# Mutating a nanobody against 2,4-dihydroxyhept-2-ene-1,7-dioic acid aldolase

The target was 2,4-dihydroxyhept-2-ene-1,7-dioic acid aldolase from Gammaproteobacteria, or possibly one domain of it.

Target sequence: MFQAQTTVQAQKADKYIKTLAKHFSKKVTVENNEGVSKIIFSMGTCKMTLNNDTISLHCESSHQDGLEVVKDIISSHLIMLKELRSISIEWQDEMLIKD

Starting nanobody, numbered sequentially along the chain: QVQLVESGGGLVQAGGSLRLSCAASGNINNIYIVGWYRQTPGSQRELVATIVLDPILRAGNTNYVDSVKGRFTISGDNAKNTVYLQMSSLKPEDTAVYYCNLDQYFPGTDEFYDYWGQGTQVTVSS

Modelled complex:
């Protein structure tokens, strides 16, 4: 399992996560559970978690190429948000070790 | 406010090529994302490719799902407000209705507005 994580900060973090979840739900399956929204793409997933003014983003895929697509879709939408337009999004990539 | 018209679908033999077009009309004044999606009966719509477009800047980031990498190319023509999906080395499993989708974000309302075309059928016979 390939995964990547990042965080972004915004005064409107709560509103932004809701706006993103609503938007993606028009296109793909989105599961919402108290403060956590999971976006389910065909090539992977992204989990968005709210903590005060911080949005934590956790992307996963079974393929490295799928992970990159999910990261780029999420990054492209994040930079459209007014408070995040000028930020540089830095992902921390990790591959889960097989047991 | 934005209208999308797909064209270029049809029937093609396996190994063949098609170019889909998505012509956008209306008010496009912000950075926007165009995605091609495809759907077969009984399945949910799946992403195929995306391109990020800026009305002022031309450069766009592109992405493809694994099943089409190396075979499909997404591109944009800002002068015509048109996005293309060039499909090559087509396989029977590429048979689907292809839809284009355009996303805009408006900071004043903090809303994404998205628009869909009516779809164009692509049929790949073996």
């Amino acid at each position: 399992m390939f995964q990547a994580q990042t965080t972004v900060q915004a005064q409107k973090a709560d509103k932004y996560i809701k706006t993103l979840a609503k938007h993606f739900s028009k296109k793909v399956t989105v599961e919402n559970n108290e403060g956590v929204s999971k976006i389910i793409f065909s090539m992977g997933t992204c989990k968005m978690t709210l903590n005060n003014d911080t949005i934590s983003l956790h992307c996963e895929s079974s393929h490295q190429d799928g992970l990159e697509v999910v990261k780029d879709i999420i990054s492209s939408h994040l930079i459209m948000l007014k408070e995040l337009r000028s930020i540089s999004i830095e992902w921390q990539d990790e591959m889960l070790i097989k047991d | 406010q934005v209208q999308l018209v797909e064209s270029g679908g049809g029937l093609v033999q396996a190994g063949g090529s098609l170019r889909l077009s998505c012509a956008a009309s209306g008010n496009i004044n912000n950075i926007y994302i165009v995605g091609w999606y495809r759907q077969t009966p009984g399945s949910q719509r799946e992403l195929v490719a995306t391109i990020v477009l800026d009305p002022i800047l031309r450069a766009g980031n592109t992405n493809y799902v694994d099943s089409v990498k190396g075979r499909f190319t997404i591109s944009g023509d800002n002068a015509k407000n048109t996005v293309y999906l060039q499909m090559s080395s087509l396989k029977p499993e590429d048979t689907a209705v292809y839809y284009c989708n355009l996303d805009q974000y408006f900071p004043g309302t903090d809303e994404f507005y998205d628009y869909w075309g009516q779809g164009t059928q692509v049929t790949v016979s073996s």

All structures and binding outcomes described here were computed rather than measured.

## CDR3 along the target's first helix

The first mutant was D110→E, in the binder's CDR3. The aspartate formed a salt bridge with target K12, lay against K15 and made a backbone hydrogen bond to T19. The mutation was predicted to be neutral and was not kept. Glutamate paired with both lysines but lost the bond to T19, probably an even trade.

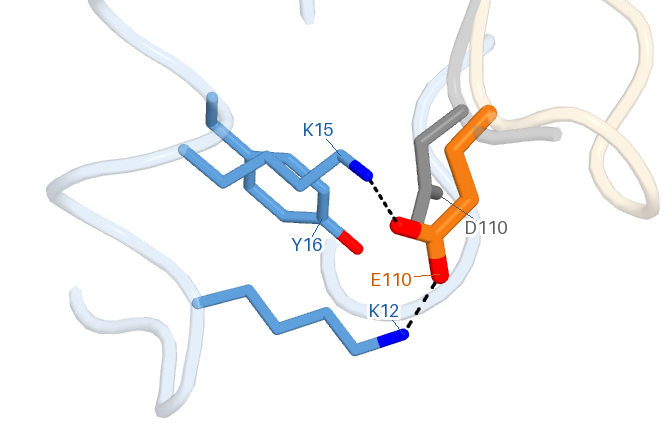
D110→E is shown with the old side chain in gray, the new one in orange, and target K12, K15 and Y16 in blue. In every panel, a dashed line is a polar contact in that particular model; the text counts only contacts that most of the models share.

D103→H/F112→S changed two other CDR3 residues. D103 hydrogen-bonded to target H23 and H77 and paired with K27, while F112 sat among target T19, L20, H23, H77, M80 and L81. Predicted binding was far weaker, and the nanobody could not be placed reliably. Losing the charge pair, the aromatic packing or both could have been responsible.

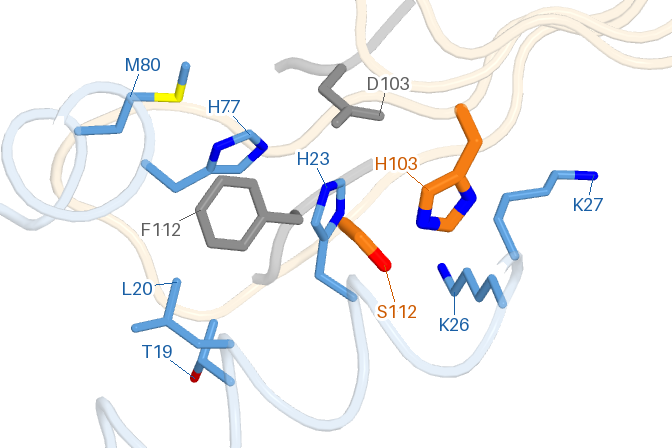
D103→H/F112→S is shown with target T19, L20, H23, K26, K27, H77 and M80.

## CDR1 and the tip of CDR3

I33→S replaced a CDR1 isoleucine that rested on target S76, H77 and M80. This was predicted to be beneficial, and the mutant became the running best. Serine made no lasting contact itself, but binder Y32 now packed against target H77 and hydrogen-bonded to both H23 and H77, while binder D103 let go of H23. The gain seemed indirect, with serine allowing the neighbouring tyrosine to settle against the histidines.

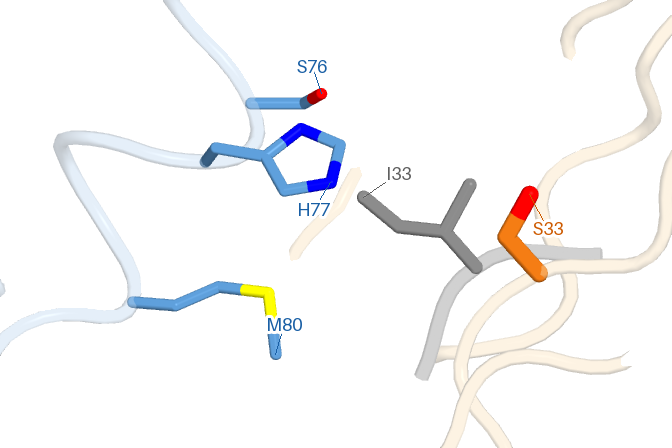
I33→S is shown beside target S76, H77 and M80.

D110→E was then made on the S33 background, where the aspartate's only contact was a hydrogen bond to the backbone of target K82. Predicted binding was stronger, and E110 joined S33 in the running best. Glutamate kept that bond, paired with target K12, hydrogen-bonded to Y16 and packed against Y16 and K82. The backbone of binder G108 also bonded to target K82. The same mutation had been neutral earlier, perhaps because the aspartate was then already well engaged.

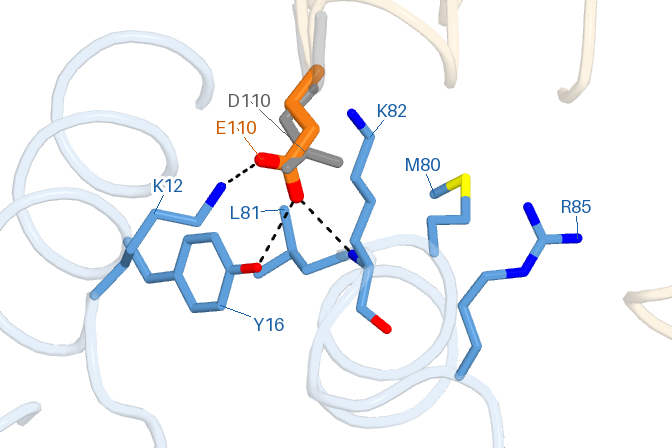
D110→E is shown with target K12, Y16, M80, L81, K82 and R85.

Y32→I replaced the tyrosine that bonded to target H23 and H77 and leaned on H77 and M80. It was predicted to be deleterious. Isoleucine touched only M80, and although binder D103 took over hydrogen bonds to both histidines, that apparently did not make up for the missing phenol.

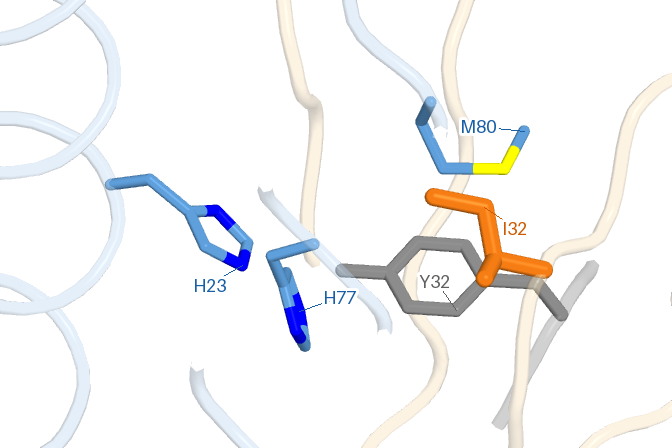
Y32→I is shown facing target H23, H77 and M80.

## The surface around target M80

In L57→F/Y105→L, the CDR2 leucine had covered target S76, I79 and M80, and the CDR3 tyrosine had lain on M80 and hydrogen-bonded to its backbone. Predicted binding was much weaker. F57 touched only S76 and I79, while L105 packed against S76, H77 and M80 without the backbone bond. Binder Y32 shifted from the histidines to target S76. This mutant alone could not divide the blame between its mutations.

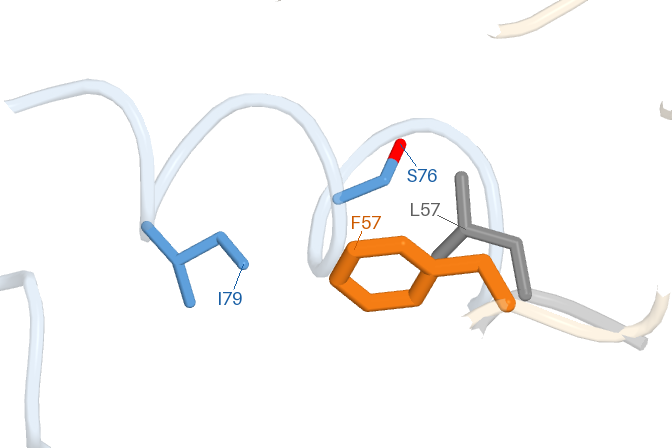
L57→F is shown near target S76 and I79, with the old binder superimposed on the new pose.

Y105→W/F112→L altered the same tyrosine on target M80, along with the phenylalanine nestled among target T19, L20, H23, H77 and M80. The pair was predicted to be strongly deleterious. No dependable pose emerged, so a poor fit from enlarging one ring and removing the other remained a guess.

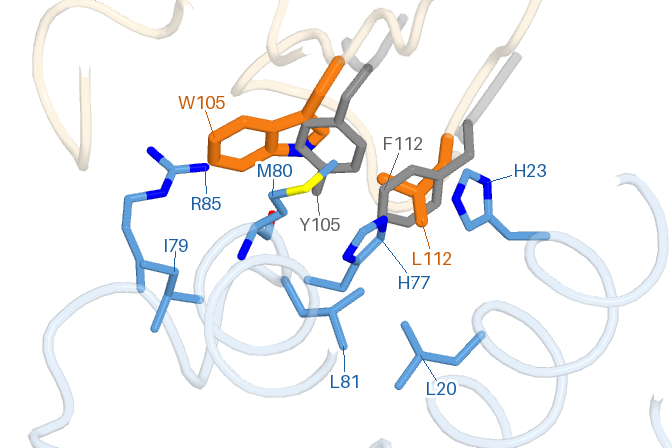
Y105→W/F112→L is shown with target L20, H23, H77, I79, M80, L81 and R85.

Y105→M changed only the tyrosine that packed against target M80 and bonded to its backbone. Predicted binding was weaker. Methionine reached both M80 and L81, but the hydrogen bond was gone, as was the one from binder G108 to target K82. Hydrophobic contact alone appeared insufficient here.

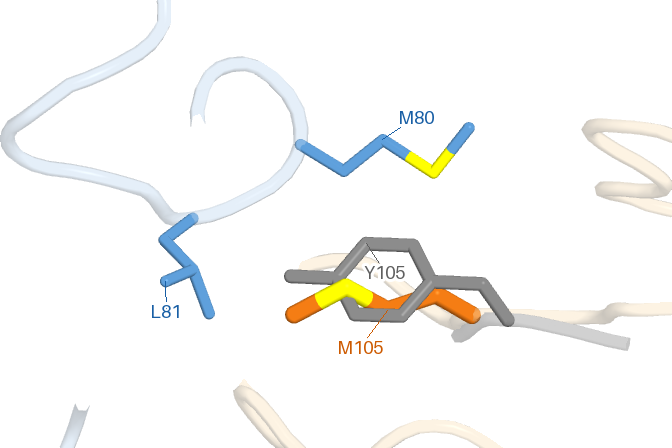
Y105→M is shown against target M80 and L81.

Y105→L put a branched side chain in place of that tyrosine on target M80. The mutation was predicted to be highly deleterious, so it could produce a large loss without L57→F. Leucine still touched M80, and binder G108 gained a backbone bond to it, but binder Y32 lost its bonds to both target histidines. Y105 may therefore have helped hold the neighbouring loop in register.

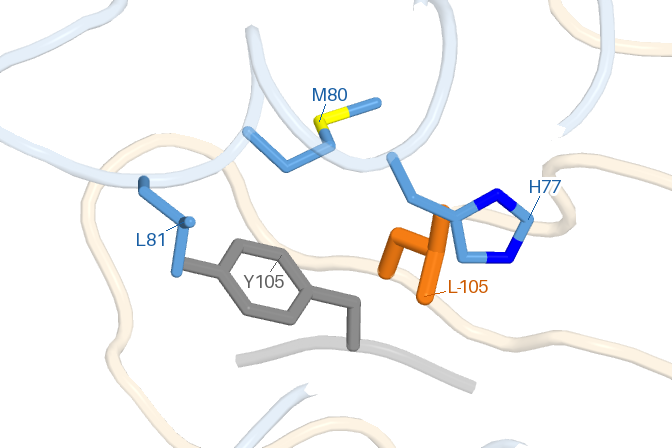
Y105→L is shown with target H77, M80 and L81.

Y32→E placed an acid where the tyrosine had bridged target H23 and H77 and packed against H77 and M80. Predicted binding became far weaker. Glutamate kept its contacts with H77 and M80 but missed H23, and binder L57 came away from target I79 and M80. A charge was probably costly beside this hydrophobic patch, and neither isoleucine nor glutamate offered tyrosine's combination of ring and hydroxyl.

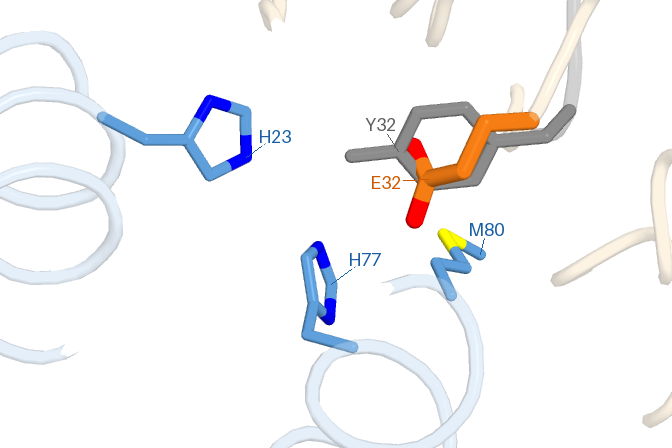
Y32→E is shown beside target H23, H77 and M80.

## Contacts near target K12, Y16 and K82

L57→T/E110→D shortened the leucine on target S76, I79 and M80 and the glutamate that engaged target K12, Y16 and K82. Together they were predicted to be neutral, and the running best stayed as it was. T57 had no persistent contact, and D110 only grazed its neighbours. New contacts may have compensated, as binder V52 met target S76, binder P55 met target I79, and binder E46 bonded to target S42.

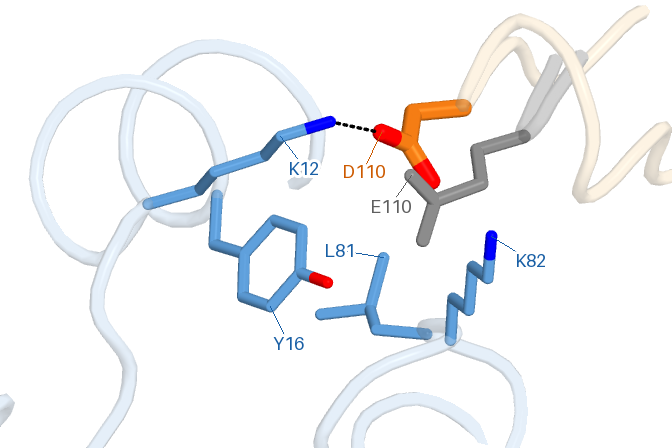
E110→D is shown with target K12, Y16, L81 and K82.

Y105→L/E110→D replaced both the tyrosine on target M80 and the glutamate held by target K12, Y16 and K82. Predicted binding was weaker than for the running best, though the loss was smaller than with Y105→L alone. Aspartate kept the salt bridge and both hydrogen bonds, showing that the shorter acid could also reach these partners. The likelier culprit was L105, since the bond to the M80 backbone vanished and binder Y32 again lost its histidine bonds.

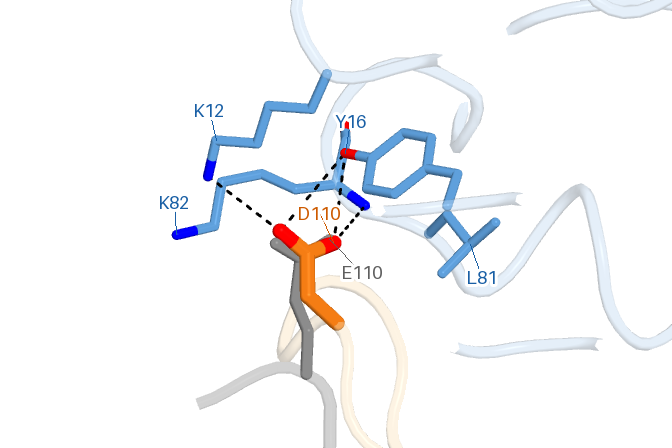
The E110→D mutation of this pair is shown among target K12, Y16, L81 and K82.

E110→Y exchanged the acid bound to target K12, Y16 and K82 for an aromatic residue. This was predicted to be strongly deleterious. Tyrosine lay against K12, K15 and Y16 and made a backbone bond to target T19, but the K12 salt bridge and the loop's hydrogen bonds to K82 were lost. This lysine-rich corner seemed to prefer a carboxylate to extra packing.

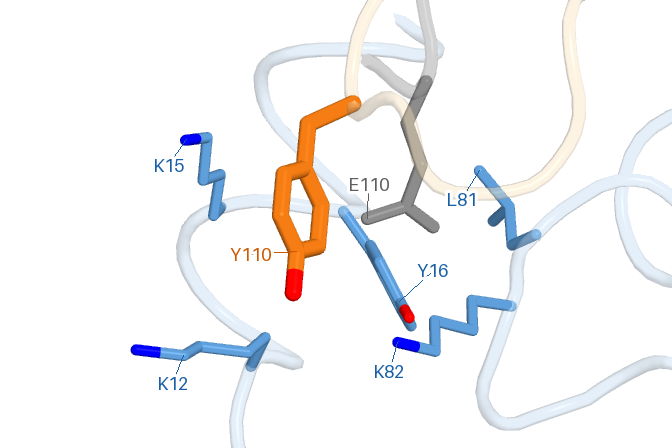
E110→Y is shown with target K12, K15, Y16, L81 and K82.

## The loops facing target K27 and M80

Y105→I introduced a β-branched residue for the tyrosine that lay on target M80 and bonded to its backbone. Predicted binding was far weaker. The model gave no trustworthy pose to inspect, although isoleucine, like leucine and methionine, lacked both the ring and the hydroxyl.

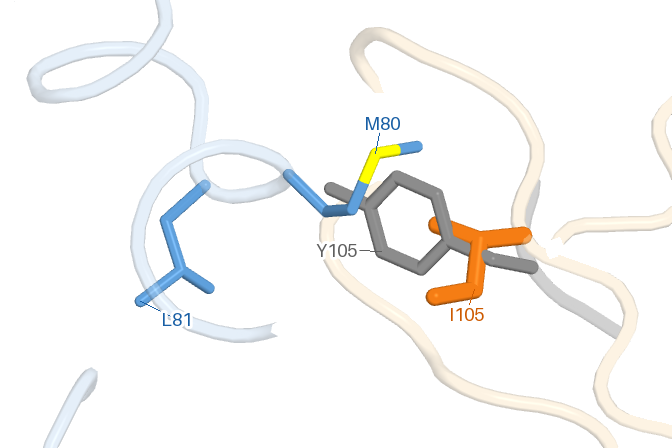
Y105→I is shown next to target M80 and L81.

D114→W, near the end of CDR3, replaced an aspartate that touched target K26 and paired with K27. The mutation was predicted to be severely deleterious. Tryptophan kept only the K26 contact, and binder Y37 lost its packing against target K27. The bulky indole may have disturbed the way the binder surrounded that lysine.

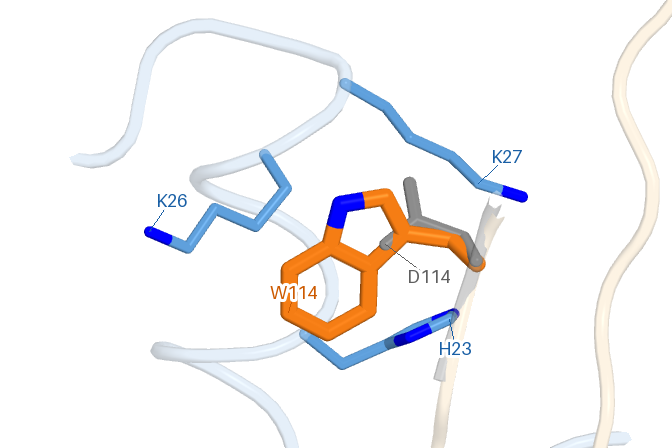
D114→W is shown with target H23, K26 and K27.

Y105→N put a small polar side chain in place of the tyrosine bonded to the backbone of target M80. Much weaker binding was predicted. Asparagine touched M80 without making the hydrogen bond, and binder Y32 lost its bond to target H23. Polarity was apparently of little use without tyrosine's reach and shape.

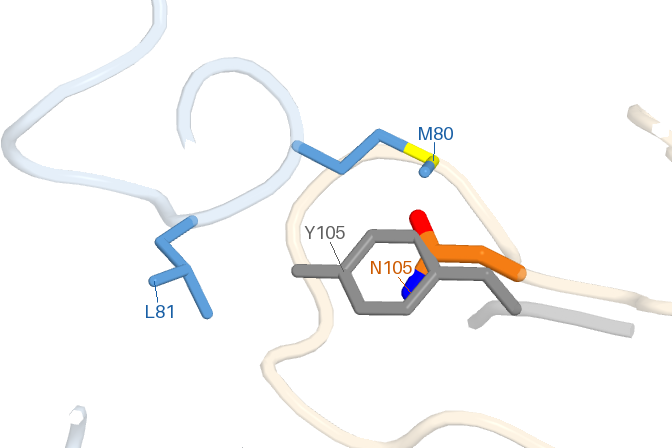
Y105→N is shown against target M80 and L81.

S33→T added a methyl group to a CDR1 residue with no stable target contact. It was predicted to be highly deleterious, and the binding pose became uncertain. The contacts did not explain this. A β-branch might have hindered binder Y32, but the starting design had adopted a defined pose with the larger, equally branched isoleucine.

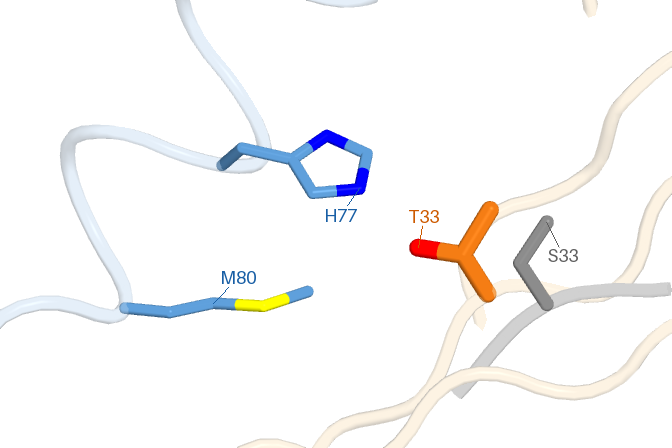
S33→T is shown near target H77 and M80.

P107→I replaced a CDR3 proline that only brushed target K82. Predicted binding was weaker, even though isoleucine gained a contact with target R85. The proline may have mattered more for shaping the loop than for touching the target.

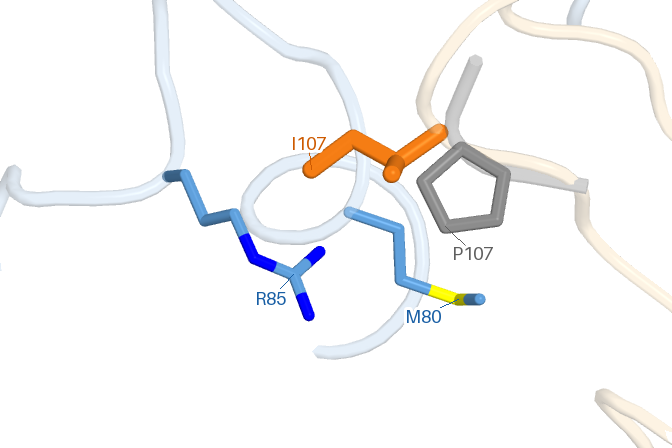
P107→I is shown with target M80 and R85.

R58→G/D114→S removed a CDR2 arginine that had no lasting target contact and the aspartate that lay against target K26 and paired with K27. The combination was predicted to be beneficial and became the running best. G58 made no steady contact, and S114 only skimmed target H23 and K27, while binder Q44 in the framework gained hydrogen bonds to the backbones of target T29 and I40. A small resettling of the nanobody could have explained the gain, but neither mutation could be credited alone. The salt bridge from position 114 was evidently dispensable in this setting.

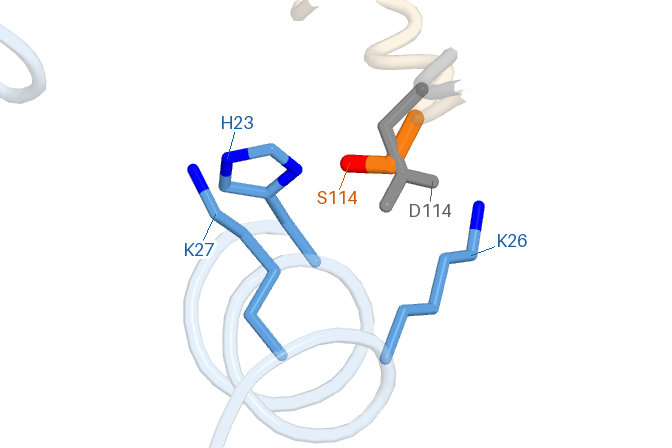
D114→S is shown beside target H23, K26 and K27.

## The whole interface

The best design overall was I33→S/R58→G/D110→E/D114→S. Its predicted binding was far stronger than that of the starting nanobody, and its interface was modelled with confidence.

Final sequence: QVQLVESGGGLVQAGGSLRLSCAASGNINNIYSVGWYRQTPGSQRELVATIVLDPILGAGNTNYVDSVKGRFTISGDNAKNTVYLQMSSLKPEDTAVYYCNLDQYFPGTEEFYSYWGQGTQVTVSS

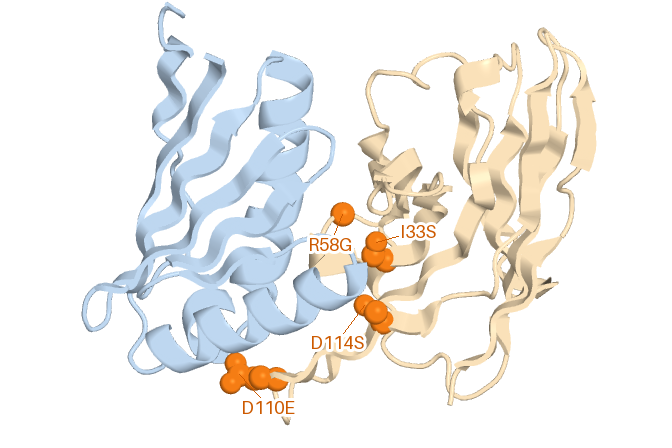
The final complex is shown with the target in pale blue, the binder in pale orange and the side chains that differ from the start as orange spheres.

The predictions favored an aromatic core on the binder, gathered around target H23, H77 and M80. Y32 bridged the histidines, and Y105 packed against M80 while bonding to its backbone; every mutant that replaced either tyrosine had weaker predicted binding. F112 filled the adjoining patch by target L20 and L81 and looked worth keeping, although it was only changed alongside other residues.

Around that core, the models favored an acid at binder position 110 for target K12, Y16 and K82, with glutamate's advantage over aspartate depending on the background. They also favored serine at 33, proline at 107, and glycine at 58 together with serine at 114. Binder D103 paired with target K27, which binder Y37, N101 and W116 also contacted, while framework Q44, L47, N63 and K69 met target T29, M43, D72 and D65, respectively. None of these supporting contacts was tested by a single mutation.

The predictions disfavored isoleucine or glutamate at binder position 32, threonine at 33, aliphatic or short polar residues at 105, and bulky aromatics at 110 or 114.